A lone glutamate sat among the leucines and alanines of a helical face on the target, the bacterial small ribosomal subunit protein uS11. The binder facing it was a nanobody, numbered here sequentially along its chain.

Target sequence: MARKKNTKRKVKKNVPLGIAHIHTTFNNTIVTITDLNGNAVTWSSAGALGFKGSRKSTPFAAQLAAEAVAKAAMEHGMVKVETFITGPGPGREAAIRSLQAAGLEITAIKDVTAVPHNGCRPPKPPRG

Starting nanobody: EVQLVESGGGVVQPGGSLRLSCAASGSISNILYTAWYRQAPGKQRELVALIRSSGSIHSADSVKGRFTISRVNAKDTVYLQMNSLRPEDTALYYCYMVLIRGLELGNYWGQGTLVTVSS

Structure prediction before any mutation:
């Protein structure tokens, strides 16, 4: 059952600066690192690491996902990231600390969670 | 291509021991994690133990003190020493690796080795 994702081997990008996106939900933790234009460099998630159910939102799963992504980004020459955090959950801080522990310098942390508009709260802001 | 081959499964009485082995072949480099997962009949797959490239180890609470994950210096073989086995440890045990290959993360699973604990 083991298989690679359907993604072709990527060329080294030499991307010293990037953006780390940490997205936590009650069902998963996803960590993506992009370049400054938002193009994906590497990603992982608790699910991709083999965790199931509520284990996918634990601090431990988040730590592993962030560590894997940071190390893969450093293979592309990444040194510094600005970090955007979305979603509630206990893994947020663990993911941030794991990025630093793996060797990336975090230049800024921005919590972009829109939780106050969740649920039954109308209306949405106008588009545009 | 990375291939993971497990061995060491079998039938054992409660209180017994088994040592599982996982050998990796193919072009492997930069192994980040090696782990053992298990899946018992009718249950979800669960993490049993994991070792990082640094040597740092994590074990599930249900197996702490009884199971030990270890790695040989060549980094192509990982072991799970299973002591004080109980009937609830009966499961298919899978080797799992996360590594960087060709500048991308790869996730690889073995086919599993069966452990049966019964009298």
């Amino acid at each position: 059952m083991a298989r690679k994702k359907n993604t072709k081997r990527k060329v080294k990008k030499n991307v010293p600066l990037g953006i780390a996106h940490i997205h936590t939900t009650f069902n998963n933790t996803i960590v993506t690192i992009t370049d400054l234009n938002g193009n994906a460099v590497t990603w992982s998630s608790a699910g991709a690491l083999g965790f199931k159910g509520s284990r996918k939102s634990t601090p431990f799963a988040a730590q592993l996902a962030a560590e894997a992504v940071a190390k893969a980004a450093m293979e592309h020459g990444m040194v510094k990231v600005e970090t955007f955090i979305t979603g509630p959950g206990p893994g947020r801080e663990a993911a941030i600390r794991s990025l630093q522990a793996a060797g990336l310098e975090i230049t800024a942390i921005k919590d972009v969670t829109a939780v106050p508009h969740n649920g039954c709260r109308p209306p949405k802001p106008p588009r545009g | 291509e990375v291939q993971l081959v497990e061995s060491g499964g079998g039938v054992v009485q409660p209180g017994g021991s088994l040592r599982l082995s996982c050998a990796a072949s193919g072009s492997i480099s930069n192994i980040l994690y090696t782990a053992w997962y298990r899946q018992a009949p009718g249950k979800q797959r669960e993490l049993v133990a994991l070792i990082r490239s640094s040597g740092s180890i994590h074990s599930a609470d249900s197996v702490k003190g009884r199971f030990t994950i270890s790695r040989v210096n060549a980094k192509d073989t990982v072991y799970l020493q299973m002591n004080s086995l109980r009937p609830e440890d009966t499961a298919l045990y899978y080797c799992y690796m996360v590594l960087i290959r060709g500048l991308e993360l790869g996730n690889y699973w073995g086919q599993g080795t069966l452990v049966t604990v019964s009298s």

That glutamate, Glu67, lay between the target's Leu64 and Ala68, with Leu49 nearby. All structures and binding outcomes here were computer predictions, never measurements. Each candidate was made from, and compared with, the best design so far, called the template.

The first candidate changed nanobody leucine 32 to isoleucine, in CDR1, and was predicted to diminish binding. Like leucine, isoleucine rested on the target's Ala68 and Lys71, and it also reached Glu67. The nanobody's adjacent Tyr33, however, lost its contact with Glu67 and its hydrogen bond to the target's Leu64 backbone. Branching near the main chain may have crowded it in this setting.

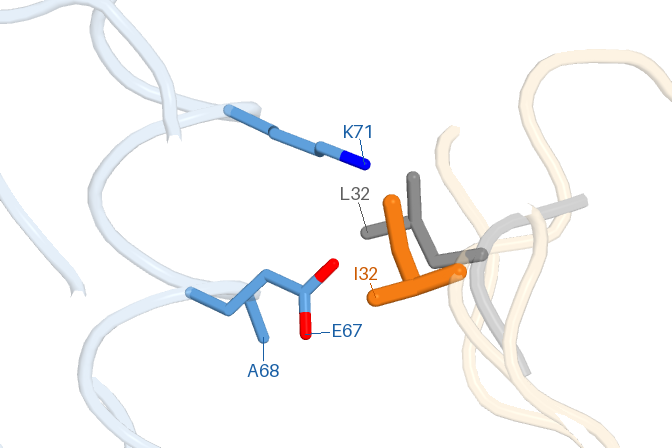
Leucine 32 to isoleucine, with the old side chain gray, the new one orange and target Glu67, Ala68 and Lys71 blue. Here and below, any dashes link polar atoms that lie close in one sampled model; the description keeps to bonds found in a majority of the models.

Changing tyrosine 33 to phenylalanine, also in CDR1, was predicted to be severely damaging. Tyrosine had lain against the target's Leu49, Leu64 and Glu67, hydrogen bonding to Glu67 and the Leu64 backbone. Without the hydroxyl, no reliable complex emerged, suggesting that the ring alone was insufficient.

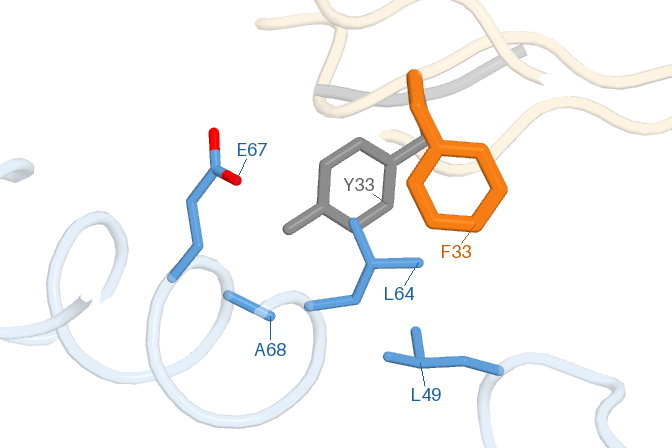
Tyrosine 33 to phenylalanine, with target Leu49, Leu64, Glu67 and Ala68.

In CDR3, asparagine 107 to lysine was predicted to diminish binding sharply. Asparagine had only grazed the target's Ala48 and Leu49, and the mutant could not be placed with confidence. A long, charged side chain may have suited that nonpolar patch poorly.

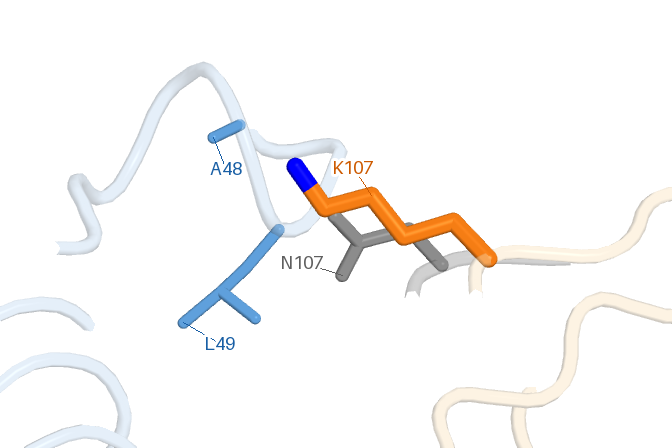
Asparagine 107 to lysine, with target Ala48 and Leu49.

Leucine 50 to tyrosine, in CDR2, brought a steep drop in predicted binding. Leucine had made a hydrophobic contact with the target's Leu64. The mutant had no dependable binding mode, perhaps because the larger, rigid ring lacked room.

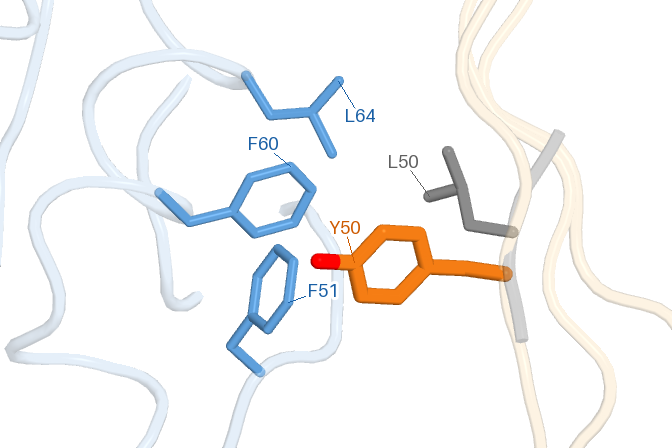
Leucine 50 to tyrosine, with target Phe51, Phe60 and Leu64.

The candidate carrying valine 98 to glutamate, in CDR3, was predicted to be highly damaging. Valine had lightly touched the target's Leu49, whereas glutamate left the complex unresolved. Shielding a charge from water beside a leucine is costly, which offered a likely explanation.

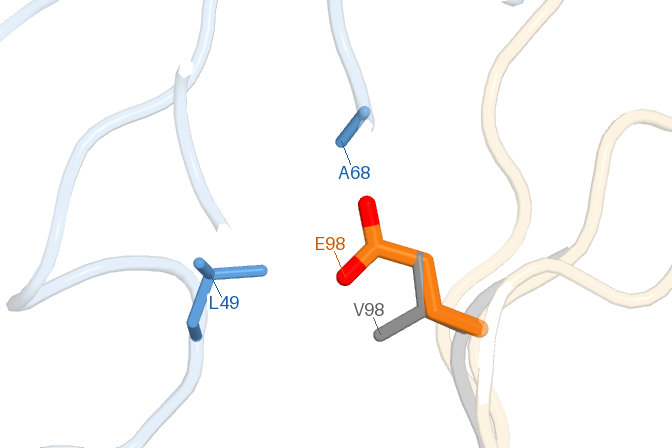
Valine 98 to glutamate, with target Leu49 and Ala68.

Further along CDR3, glycine 102 to lysine was predicted to diminish binding. Glycine had brushed the target's Arg9 and Lys10, and lysine brushed only Lys10. Nanobody Tyr96 gained a hydrogen bond to the target's Leu49 backbone, but repulsion from the basic stretch may have outweighed it.

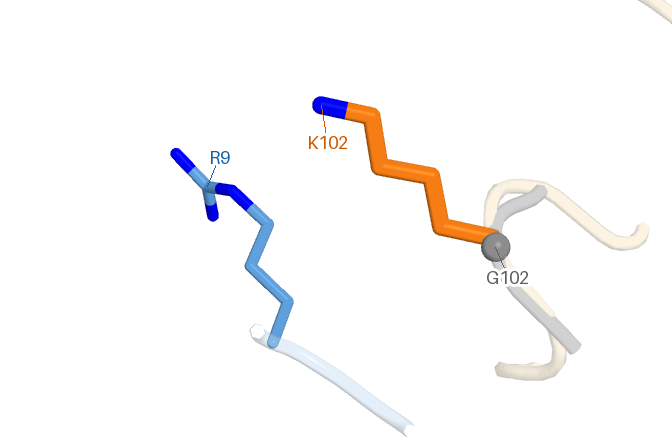
Glycine 102 to lysine, with target Arg9.

Shortening CDR3 glutamate 104 to aspartate was predicted to be very damaging. Glutamate had leaned on the target's Lys10, and aspartate gave no trustworthy complex despite keeping the charge. Reach may have mattered, although that modest contact hardly explained so large a loss.

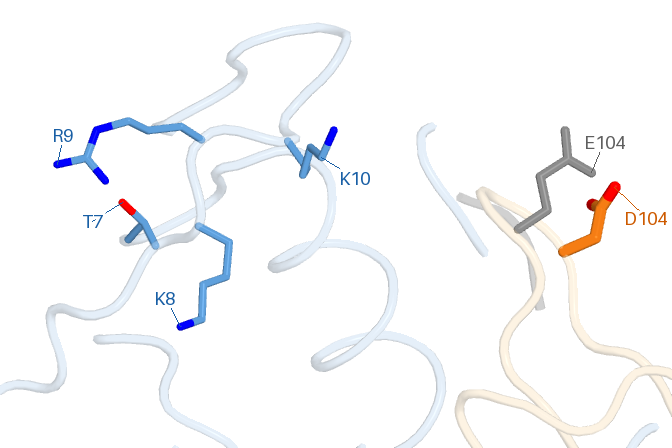
Glutamate 104 to aspartate, with target Thr7, Lys8, Arg9 and Lys10.

Serine 54 to aspartate, in CDR2, was predicted to boost binding. Neither residue touched the target consistently, so the contacts did not explain the gain. This candidate became the template.

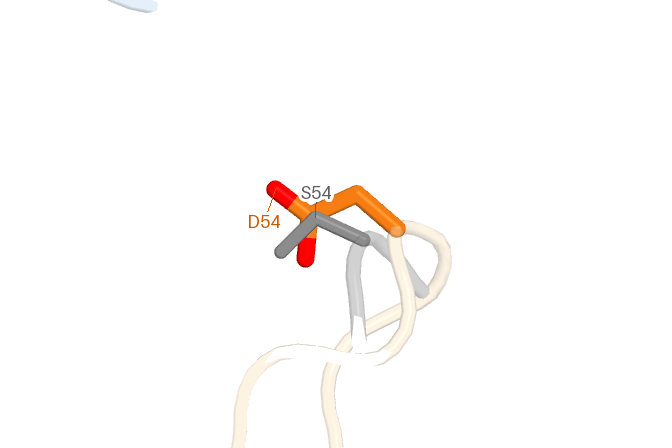
Serine 54 to aspartate, with no target residue near enough to draw.

The next candidate combined asparagine 30 to serine in CDR1, isoleucine 57 to threonine in CDR2 and glutamate 104 to glutamine in CDR3, and was predicted to diminish binding greatly. Asparagine had hydrogen bonded to the target's Glu75, while the other residues lacked steady contacts in this template. No credible complex was found. The shorter serine might have missed Glu75, but no mutation could be blamed individually.

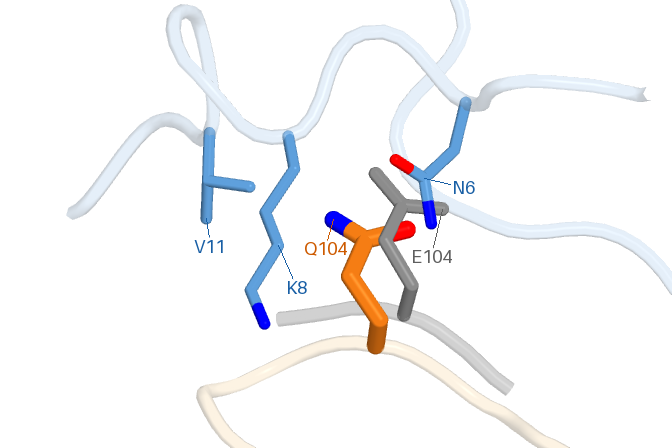
Glutamate 104 to glutamine, with target Asn6, Lys8 and Val11.

Back in CDR1, leucine 32 to valine was predicted to be strongly damaging. Valine kept the contacts with the target's Ala68 and Lys71 and added Glu67, while nanobody Ser53 gained a hydrogen bond to Lys71. As with isoleucine, though, nanobody Tyr33 lost its hydrogen bonding to Glu67 and the Leu64 backbone, which probably mattered more.

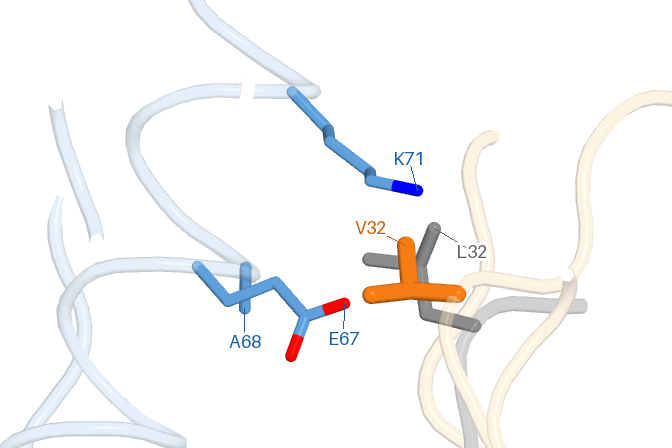
Leucine 32 to valine, with target Glu67, Ala68 and Lys71.

Together, serine 29 to tyrosine in CDR1, and leucine 103 to glycine and glutamate 104 to glutamine in CDR3, were predicted to be advantageous. Position 29 had no steady target contact before or after. Glycine gave up leucine's packing on the target's Lys12, Glu75 and His76, but kept the backbone hydrogen bond to His76 and added another to Glu75. Glutamine hydrogen bonded to the target's Val41 backbone. A more flexible loop may have settled better, though credit belonged to the set, which passed into the template.

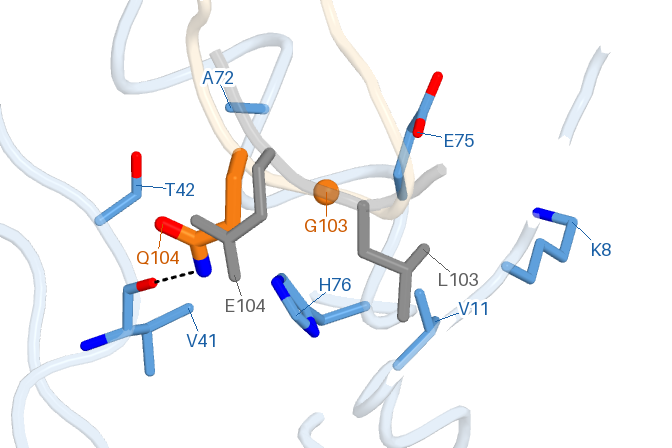
Leucine 103 to glycine and glutamate 104 to glutamine, with target Val41, Thr42, Glu75 and His76.

Enlarging CDR3 valine 98 to leucine was predicted to boost binding. Leucine still grazed the target's Leu49 and now reached Ala68, although nanobody Tyr96 lost its hydrogen bond to the target's Ala48 backbone. The extra carbon plausibly filled a nonpolar gap, and Leu98 was carried forward.

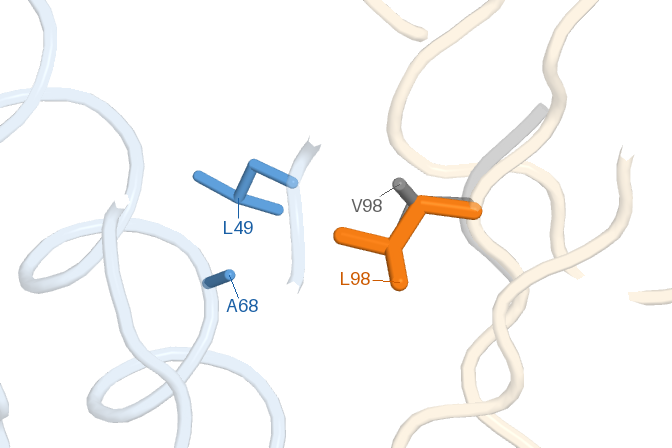
Valine 98 to leucine, with target Leu49 and Ala68.

A candidate with leucine 98 to valine, glutamine 104 to glutamate and asparagine 107 to aspartate, all in CDR3, was predicted to diminish binding drastically. It gave no convincing complex. The mutations withdrew the side chains that had reached the target's Ala68 and Val41, and introduced a charge where asparagine had skimmed Ala48 and Leu49. Their separate costs could not be untangled.

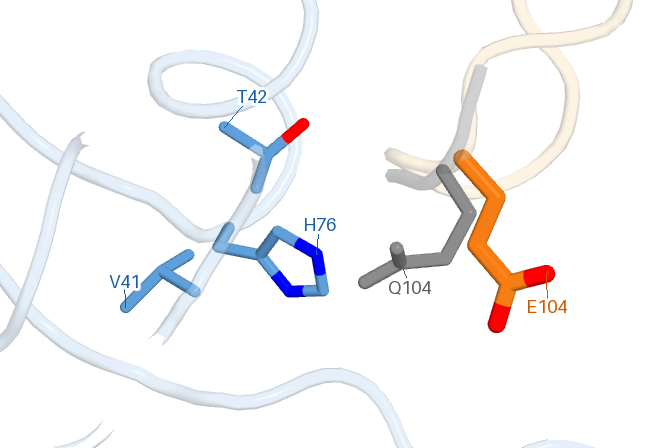
Glutamine 104 to glutamate, with target Val41, Thr42 and His76.

Leucine 98 to arginine was predicted to be severely damaging. Leucine had sat lightly against the target's Leu49 and Ala68, and the mutant's placement was uncertain. Since glutamate had also fared badly here, this spot appeared to disfavor charge of either sign.

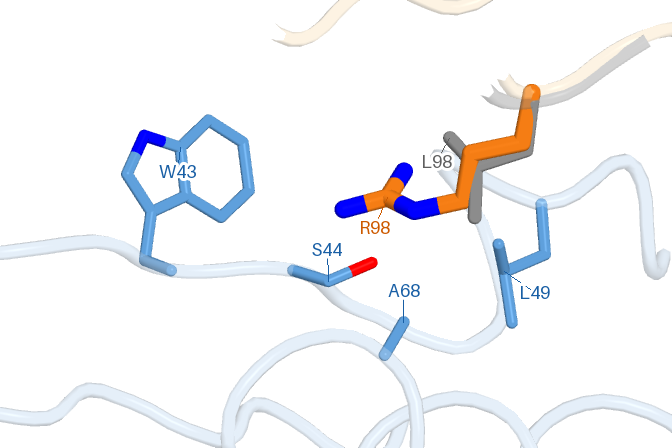
Leucine 98 to arginine, laid onto the template's pose, with target Trp43, Ser44, Leu49 and Ala68.

With CDR3 leucine 105 to phenylalanine, predicted binding was essentially unchanged. The ring kept leucine's contacts with the target's Ala68 and Ala72 and exchanged Val69 for Ser44, apparently an even trade. The template retained leucine.

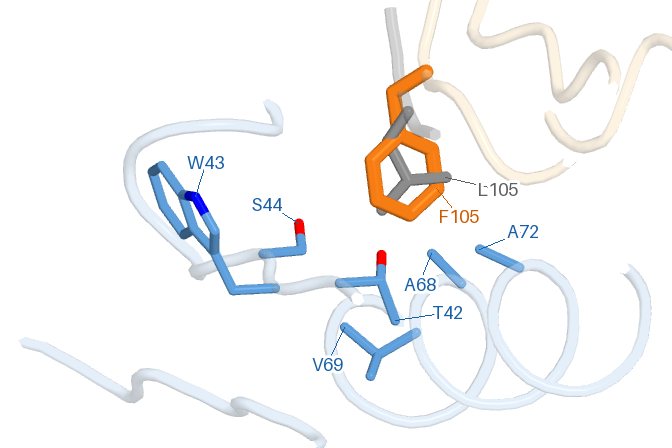
Leucine 105 to phenylalanine, with target Ser44, Ala68, Val69 and Ala72.

In CDR1, leucine 32 to glutamate was predicted to diminish binding. Glutamate formed a salt bridge with the target's Lys71, but left Ala68 and sat near the like charge of Glu67. Nanobody Asn30 lost its hydrogen bond to Glu75, and nanobody Tyr33 lost its hold on Leu49 and the Leu64 backbone. The ion pair seemed too little compensation.

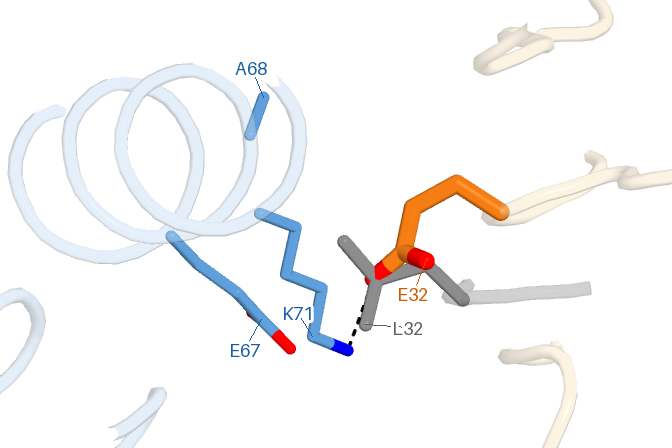
Leucine 32 to glutamate, with target Glu67, Ala68 and Lys71.

Leucine 32 to valine, made on the current template, was predicted to be tolerated, with little change in binding. Valine touched the target's Ala68 but no longer Lys71, which again hydrogen bonded to nanobody Ser53. Nanobody Gly103 lost its bond to the target's Glu75. This time Tyr33 kept its contacts, suggesting that the cost of a mutation at position 32 depended on whether its neighbor was disturbed. Leucine stayed.

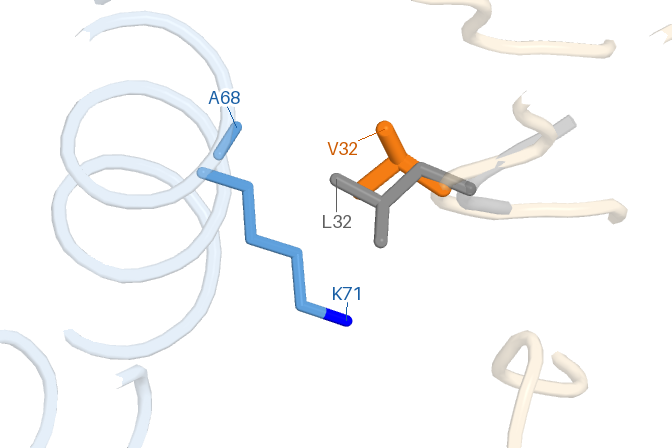
Leucine 32 to valine, with target Ala68 and Lys71.

Glycine 102 to threonine, in CDR3, was predicted to be neutral for binding and was not adopted. Glycine had skimmed the target's Lys10, Glu75 and His76, and threonine skimmed only Glu75 and His76. Unlike lysine, it brought no positive charge toward the basic stretch, which may explain the difference.

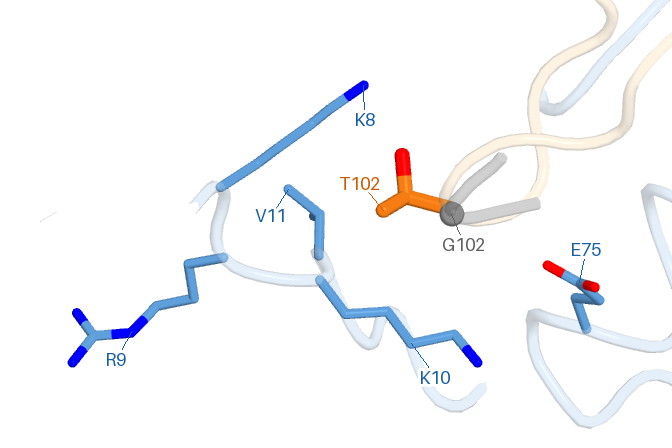
Glycine 102 to threonine, with target Lys8, Arg9, Lys10, Val11 and Glu75.

The best design overall was therefore the template carrying Tyr29, Asp54, Leu98, Gly103 and Gln104. It was predicted to bind far better than the starting nanobody, with a confidently modelled interface.

Final nanobody: EVQLVESGGGVVQPGGSLRLSCAASGSIYNILYTAWYRQAPGKQRELVALIRSDGSIHSADSVKGRFTISRVNAKDTVYLQMNSLRPEDTALYYCYMLLIRGGQLGNYWGQGTLVTVSS

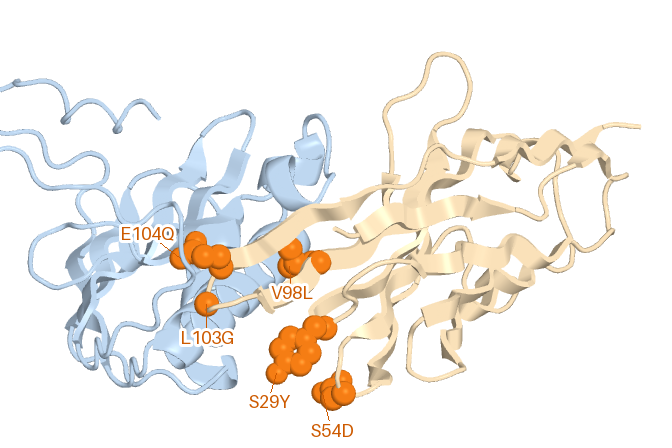
The final complex, with the target pale blue, the nanobody pale orange and the side chains that differ from the start as orange spheres.

For this target, the predictions favored a nanobody with Tyr33 hydrogen bonding to Glu67 and the Leu64 backbone, flanked by Leu32, while its Arg52 paired with Glu67 and its Asn30 with Glu75. They favored nonpolar side chains against the target's Leu49 and the helical face from Ala68 to Ala72, supplied by Leu98, Ile100 and leucine or phenylalanine at 105. Nanobody Gly103 and Gln104, favored as part of a set, offered hydrogen bonds to the target's Glu75, His76 and Val41. Framework Tyr37, Gln44, Arg45, Leu47 and Trp109 covered the target's loop from Gly50 to Lys52, though they were never varied, and Asp54 was favored without an evident partner.

The predictions disfavored charge at nanobody position 98, lysine at 102 or 107, tyrosine at 50, aspartate at 104, and mutations that removed or displaced the hydrogen bonds of Tyr33.